# Nanobody substitutions against a Sphingomonas RelE/ParE toxin

An aspartate sits in the middle of the binding site, on a helix between a phenylalanine and an arginine. It belongs to our target, a RelE/ParE family toxin from a Sphingomonas type II toxin-antitoxin system, and the binder is a 117-residue nanobody. Every structure and outcome here is a computed prediction, and none comes from an experiment.

Target sequence, possibly one domain of the protein: MTKILIFVTSLRTTAAARADIRNIRSYSKTAFGPQLARDYLDGLAAAFDRIAAKPQVGHPEAALGDLIRSVKYRSHRIYYRVEGDGILVVRVLRHARDRPSTVGSSQ

Starting nanobody: EVQLVESGGGLVQPGGSLTLSCAASGFTVDTNGMAWYRQAPGKKRELVAFIDRNGNPDYMDSVKGRFTISRDNAKNSVYLQMNSLRAEDTAVYYCAALLISRGKVSWGQGTLVTVSS

Predicted structure:
Amino acid sequence: MTKILIFVTSLRTTAAARADIRNIRSYSKTAFGPQLARDYLDGLAAAFDRIAAKPQVGHPEAALGDLIRSVKYRSHRIYYRVEGDGILVVRVLRHARDRPSTVGSSQ
Amino acid sequence: EVQLVESGGGLVQPGGSLTLSCAASGFTVDTNGMAWYRQAPGKKRELVAFIDRNGNPDYMDSVKGRFTISRDNAKNSVYLQMNSLRAEDTAVYYCAALLISRGKVSWGQGTLVTVSS
Repeated sequence: MTKILIFVTSLRTTAAARADIRNIRSYSKTAFGPQLARDYLDGLAAAFDRIAAKPQVGHPEAALGDLIRSVKYRSHRIYYRVEGDGILVVRVLRHARDRPSTVGSSQ
Repeated sequence: EVQLVESGGGLVQPGGSLTLSCAASGFTVDTNGMAWYRQAPGKKRELVAFIDRNGNPDYMDSVKGRFTISRDNAKNSVYLQMNSLRAEDTAVYYCAALLISRGKVSWGQGTLVTVSS
């Protein structure tokens, strides 16, 4: 079975995804203190690195869209769209309770 | 301005070794993910090795145990140590920087590795 290899030249985040990340940062600092919050966000950034390096690593999310994939990072799930030669991170949501019915982006 | 300059490519016999270097400027290698890709003639560019911003490496299956990605933060450089080279490793090798905060992936110009008797 031949895997599809993606040549990526861009990686962007939506306004909604940036807001999700800010909320994770704020909540983590309040709930667990600044060091654990830093560690959590460093790991999240490394997960974005992995997505950019190998966009096919995520699970297809066909119910949300043909080009939508997701990757689990600890208590969150990163939702992204594969766009030609680029990646758009659309949401970063707590899995199990914050499952989206749609993952649109407003540009 | 971001620049990535690969070096260290050349002609090597099967079973031989090469070290590729990628000198970076315009950003720091210890705050970004870095990767090596390769492209053989007529084939698609493929990920060879990756090191995330936290220093954790990953490799494609066919190079595991033979190739090692590393970085030197003081020299702002990334390396690919290639051992036990095979003819199928013949390709142009590209360094890439995963500049997520800038919304882009930046690429070097490539360095040719030829594995041949």

That aspartate is target Asp49. The site covers the helix from Asp42 to Ala53, the loop residue Lys54, and a stretch of loop and strand between Ile4 and Arg12. Numbering is sequential along each chain, with no antibody scheme. Each variant is compared with the parent sequence, meaning the best design so far.

## p.Val105Leu

Q: Would p.Val105Leu be preferred over the parent sequence for engaging the target?

A: No, the parent is predicted to bind better. Val105, in CDR3, rests against target Val8 and Thr9 and forms a backbone hydrogen bond with Thr9. Leucine still touches Thr9, but the bond and the Val8 contact disappear as the pose shifts. Valine's beta-branched shape probably suits this strand pairing better.

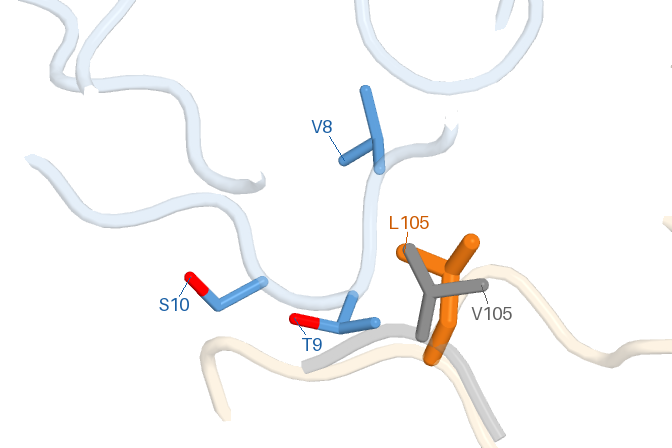
The p.Val105Leu substitution, with the old side chain gray, the new one orange, and target Val8, Thr9 and Ser10 blue. Here and below, any dashes link polar atoms that lie close in one sampled model; a bond that most other predictions lack is treated as absent in the text.

## p.Asp52Tyr

Q: Should we keep or toss p.Asp52Tyr?

A: Toss; predicted binding worsens greatly. Asp52, in CDR2, touches target Ala46 and forms a salt bridge with Arg50. With tyrosine, the nanobody cannot be placed reliably. Lost charge and added bulk may both contribute.

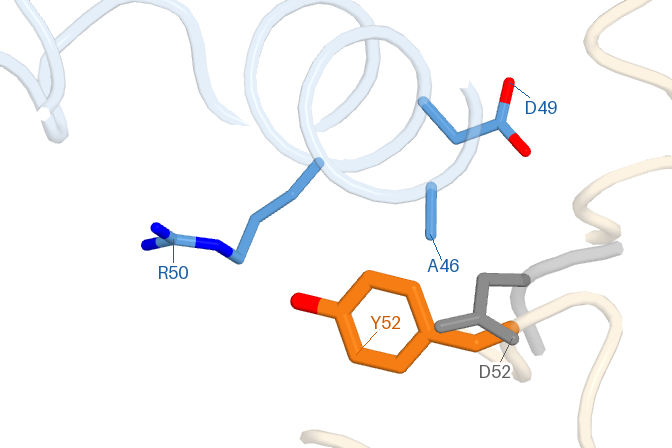
The p.Asp52Tyr substitution beside target Ala46, Asp49 and Arg50.

## p.Arg53Phe

Q: Does p.Arg53Phe damage binding to the target?

A: It does; predicted binding suffers badly. Arg53, in CDR2, lies against target Ala45 and holds Asp49 through both a salt bridge and a backbone hydrogen bond. Phenylalanine cannot pair with that negative charge, which may be why no dependable complex emerges.

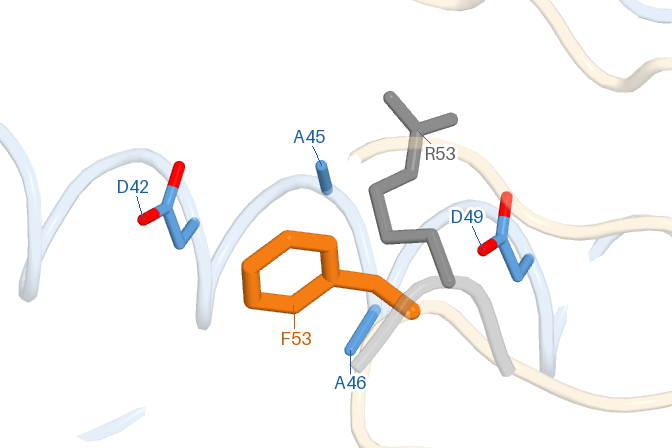
The p.Arg53Phe substitution with target Asp42, Ala45, Ala46 and Asp49.

## p.Ile100Leu

Q: Would swapping the parent sequence for p.Ile100Leu improve our binder?

A: No, it is predicted to be a lateral change, so the parent stays. Ile100, in CDR3, meets the hydrophobic target residues Leu11 and Phe48. Leucine keeps those contacts and also reaches Asp49, with no evident benefit.

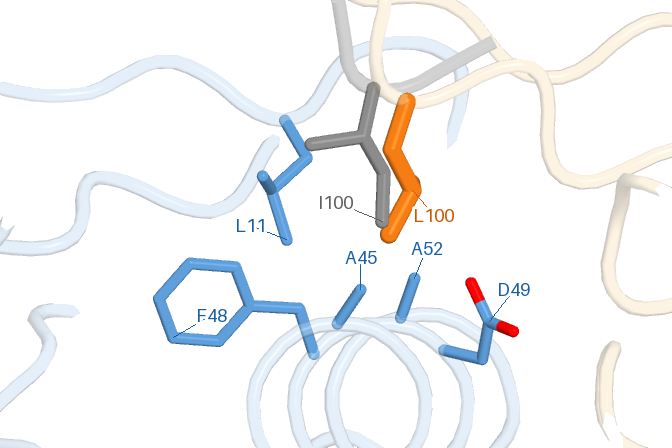
The p.Ile100Leu substitution near target Leu11, Phe48 and Asp49.

## p.Asp52Ile

Q: The claim is that p.Asp52Ile binds better than the parent sequence. Agree or disagree?

A: Disagree; it is predicted to bind worse. Isoleucine touches target Asp49 in place of Ala46 and forfeits the salt bridge with Arg50. Nearby, nanobody Phe50 loses its contact with target Asp49. Together with the tyrosine variant, this suggests that position 52 prefers a small acidic side chain.

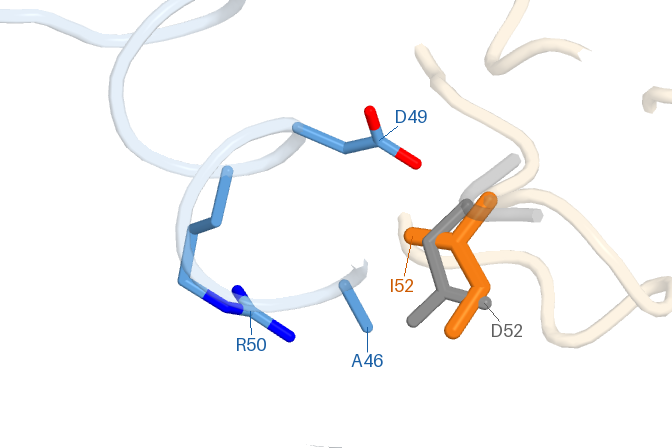
The p.Asp52Ile substitution beside target Ala46, Asp49 and Arg50.

## p.Gly103Met

Q: Would p.Gly103Met engage the target better than the parent sequence?

A: No, the computed ranking favors the parent. Gly103, in CDR3, makes a backbone-to-backbone hydrogen bond with target Leu11. Methionine loses it and leans on target Arg12 instead. Glycine's flexibility may be what lets the backbones meet.

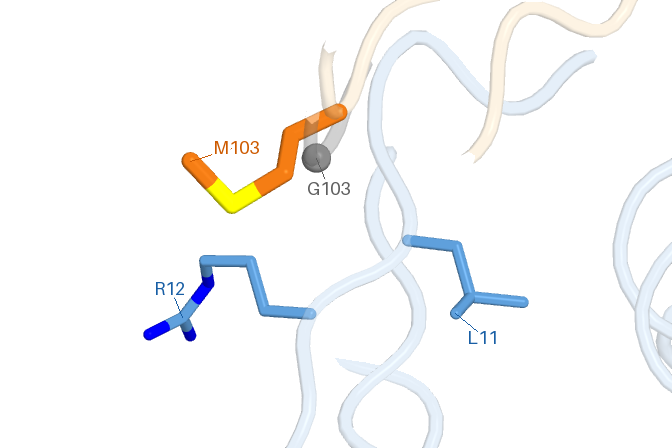
The p.Gly103Met substitution with target Leu11 and Arg12.

## p.Arg53Lys

Q: As far as binding goes, is p.Arg53Lys one to keep or toss?

A: Toss; expected binding falls sharply. Lysine keeps the positive charge, yet the model offers no trustworthy arrangement to replace arginine's hold on target Ala45 and Asp49. Charge alone seems insufficient, and arginine's reach and flat, hydrogen-bonding guanidinium group probably matter too.

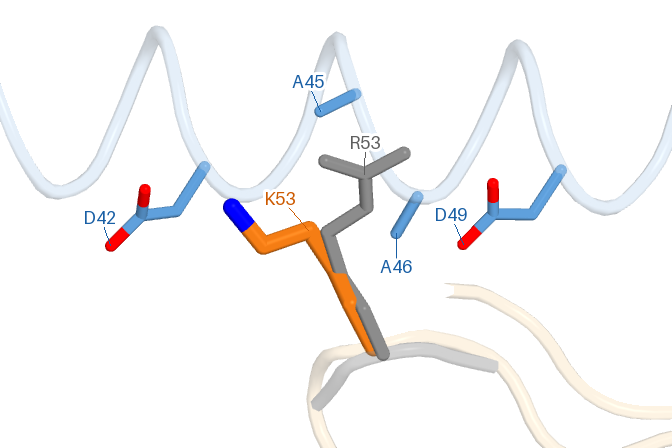
The p.Arg53Lys substitution with target Asp42, Ala45, Ala46 and Asp49.

## p.Ile100Val

Q: Does p.Ile100Val harm binding?

A: It doesn't; predicted binding improves, and this variant becomes the parent sequence. Valine, a carbon smaller than isoleucine, stays on target Phe48 but leaves Leu11, while nanobody Leu98 loses touch with target Asp49. These losses do not explain the gain, though a compact hydrophobic side chain may simply fit more easily.

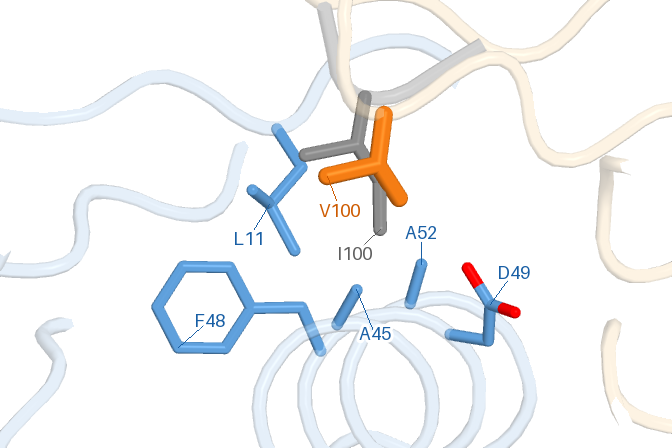
The p.Ile100Val substitution near target Leu11, Phe48 and Asp49.

## p.Arg53Gly

Q: Would replacing the parent sequence with p.Arg53Gly be an improvement?

A: No, it is a large predicted setback. In this parent, Arg53 lies across target Ala45 and Ala46. Glycine preserves the backbone hydrogen bond to target Asp49 but gives up that packing and the salt bridge. Elsewhere, nanobody Tyr37 gains packing against target Ala53, and nanobody Leu98 trades target Ala52 for Asp49. Neither appears to make up for the missing side chain.

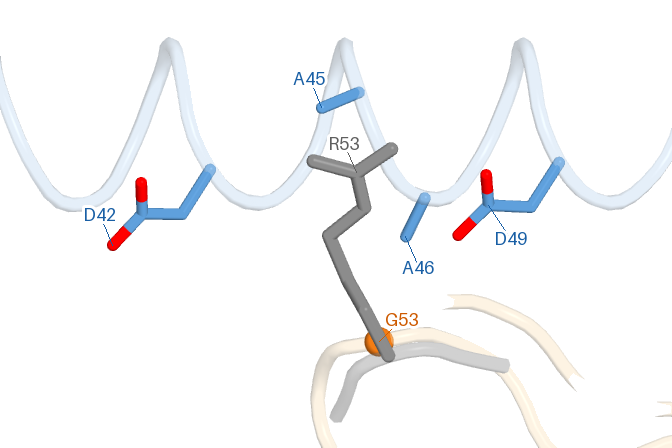
The p.Arg53Gly substitution with target Asp42, Ala45, Ala46 and Asp49.

## p.Arg53Tyr

Q: Suppose p.Arg53Tyr is said to bind better than the parent sequence. Agree or disagree?

A: Disagree; modelled binding is far worse. Tyrosine keeps the contacts with target Ala45 and Ala46 and the backbone bond to Asp49, and even reaches Asp42. The salt bridge is gone, however, and nanobody Leu98 exchanges target Ala52 and Ala53 for Asp49. Covering more helix apparently cannot replace arginine's pairing with the aspartate.

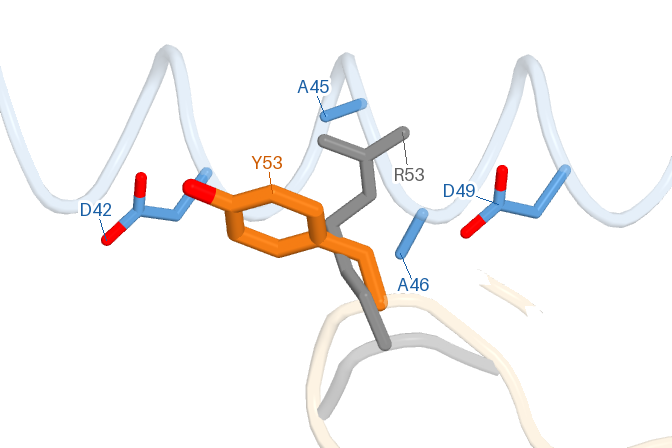
The p.Arg53Tyr substitution with target Asp42, Ala45, Ala46 and Asp49.

## p.Leu98Ser

Q: Would p.Leu98Ser be preferred over the parent sequence?

A: No, the parent is expected to bind far better. Leu98, in CDR3, covers target Ala52 and Ala53. Serine leaves them and hydrogen-bonds to target Asp49. That polar contact is probably poor compensation for uncovering the alanine methyl groups.

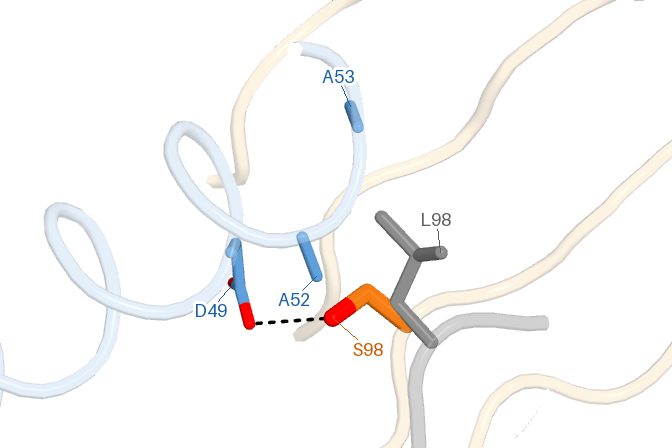
The p.Leu98Ser substitution beside target Asp49, Ala52 and Ala53.

## p.Gly33Arg

Q: Do we keep or toss p.Gly33Arg?

A: Toss; computed binding is much worse. Gly33, in CDR1, hydrogen-bonds through its backbone to target Asp49. Arginine might seem a natural partner for that aspartate, but the variant has no convincing placement. The backbone's close approach probably leaves little room for a long side chain.

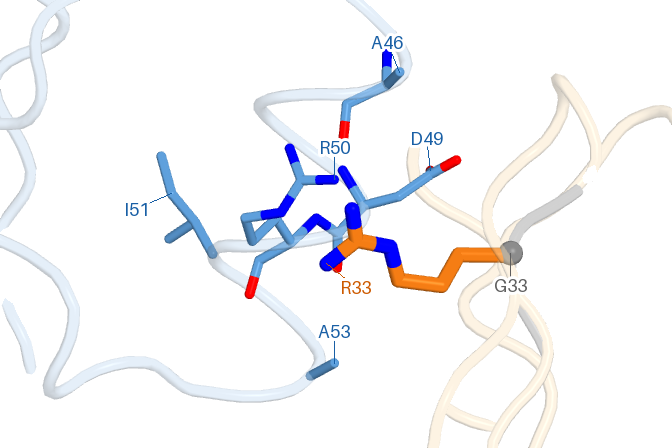
The p.Gly33Arg variant laid onto the parent's pose, near target Ala46, Asp49, Arg50 and Ala53.

## p.Val100Glu

Q: Is binding damaged by p.Val100Glu?

A: It is; predicted binding suffers greatly. Like valine, glutamate touches target Phe48, but the pose moves and nanobody Leu98 loses target Ala52. Isoleucine, leucine and valine all fare better here, which suggests that a carboxylate is costly on this hydrophobic patch, close to target Asp49.

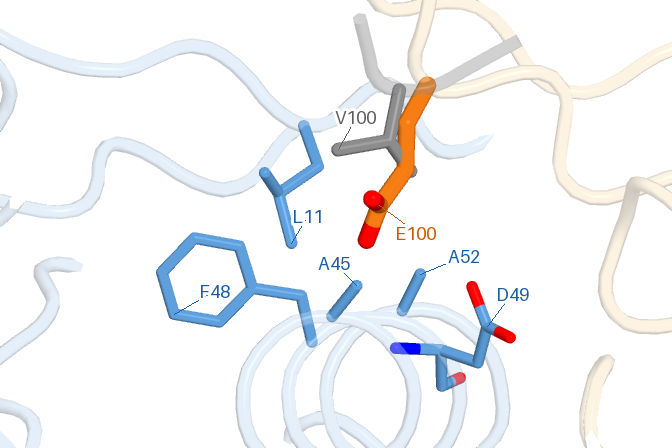
The p.Val100Glu substitution near target Leu11, Phe48, Asp49 and Ala52.

## p.Asp58Glu

Q: Would swapping the parent sequence for p.Asp58Glu improve our binder?

A: Yes, it is a predicted improvement, carried forward alongside Val100. Asp58, in CDR2, has no consistent contact with the target. Glutamate forms a salt bridge with target Arg50, presumably because its extra methylene brings the same charge within reach. Nanobody Tyr37 also gains packing against target Ala53 as nanobody Leu47 loses it, and nanobody Val100 now meets target Leu11.

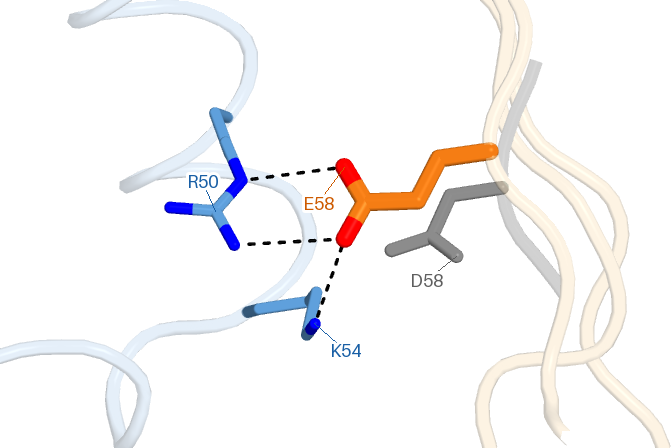
The p.Asp58Glu substitution with target Arg50 and Lys54.

## p.Arg53Val

Q: The claim is that p.Arg53Val makes a better binder than the parent sequence. Agree or disagree?

A: Disagree; it is predicted to bind far worse. Arginine spans target Ala45 and Ala46 and pairs with Asp49, whereas the valine variant's position on the target is uncertain. A short, uncharged side chain presumably cannot do that work.

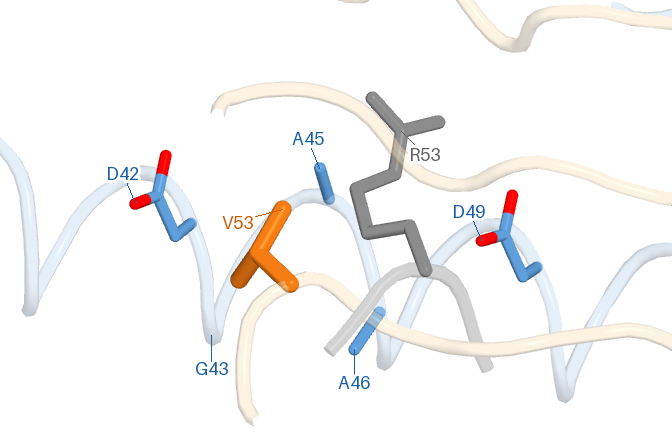
The p.Arg53Val substitution near target Asp42, Ala45, Ala46 and Asp49.

## p.Arg53Met

Q: Would p.Arg53Met be favored over the parent sequence for engaging the target?

A: No, the parent is predicted to bind much better. Methionine resembles arginine's long, flexible stem but cannot form the salt bridge with target Asp49, and it yields no reliable complex. This again points to the guanidinium group.

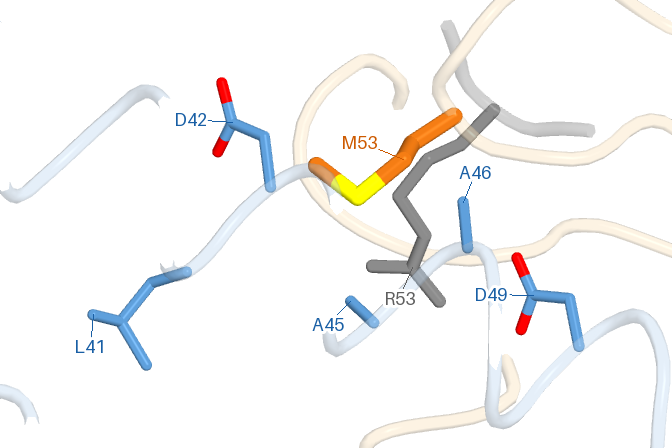
The p.Arg53Met substitution near target Leu41, Asp42, Ala45, Ala46 and Asp49.

## p.Asn54Leu

Q: Should we keep or toss p.Asn54Leu?

A: Keep; predicted binding improves. Asn54, in CDR2, hydrogen-bonds to the backbone of target Asp42. Leucine gives up that bond to nestle against target Asp42 and Ala46, and nanobody Glu58 gains packing against target Arg50. Covering this part of the helix may be worth more than a hydrogen bond that water could also supply.

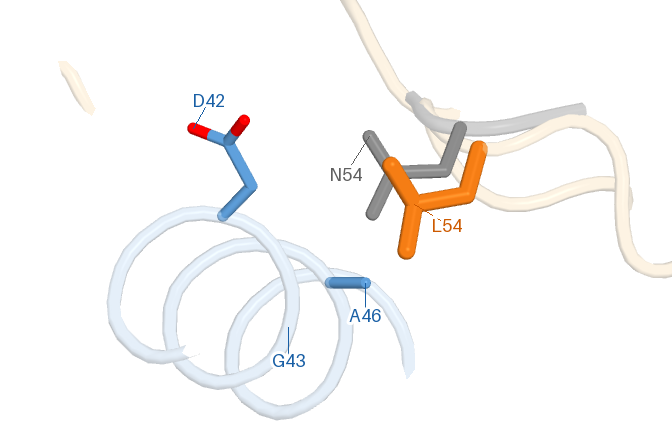
The p.Asn54Leu substitution beside target Asp42, Gly43 and Ala46.

## What this target wants from a binder

The best design of the series is p.Asn54Leu/p.Asp58Glu/p.Ile100Val, which is predicted to bind far better than the start and has a confidently modelled interface.

Final nanobody: EVQLVESGGGLVQPGGSLTLSCAASGFTVDTNGMAWYRQAPGKKRELVAFIDRLGNPEYMDSVKGRFTISRDNAKNSVYLQMNSLRAEDTAVYYCAALLVSRGKVSWGQGTLVTVSS

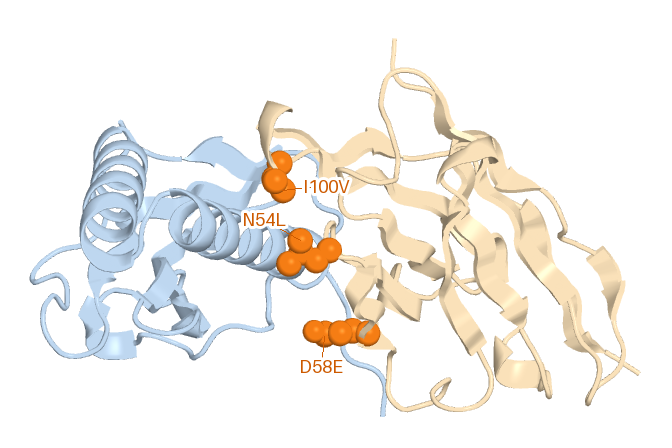
The final complex, with the target pale blue, the nanobody pale orange, and the side chains of p.Asn54Leu/p.Asp58Glu/p.Ile100Val as orange spheres.

The predictions favor a nanobody organized around target Asp49, with Arg53 supplying the salt bridge and Gly33 a close backbone approach. Around that center they favor hydrophobic side chains: nanobody Leu54 on target Ala46, Leu98 on target Ala52 and Ala53, and a compact Val100 on target Leu11 and Phe48.

Acidic residues are favored opposite the basic end of the helix. In the final model, nanobody Glu58 forms salt bridges with target Arg50 and Lys54. Nanobody Asp52 outranks both replacements tried, although it now touches target Ala46 without its earlier salt bridge.

Along the target's strand, the predictions favor nanobody Gly103 and Val105, which preserve the backbone pairing. Nanobody Phe50 and framework residues such as Tyr37, Arg45 and Trp107 also contact the target, but no variant tests them.

The predictions argue against replacing nanobody Arg53, even with lysine, and against large side chains at its glycines 33 and 103. They also disfavor serine at 98, glutamate at 100, leucine at 105 and bulky neutral residues at 52.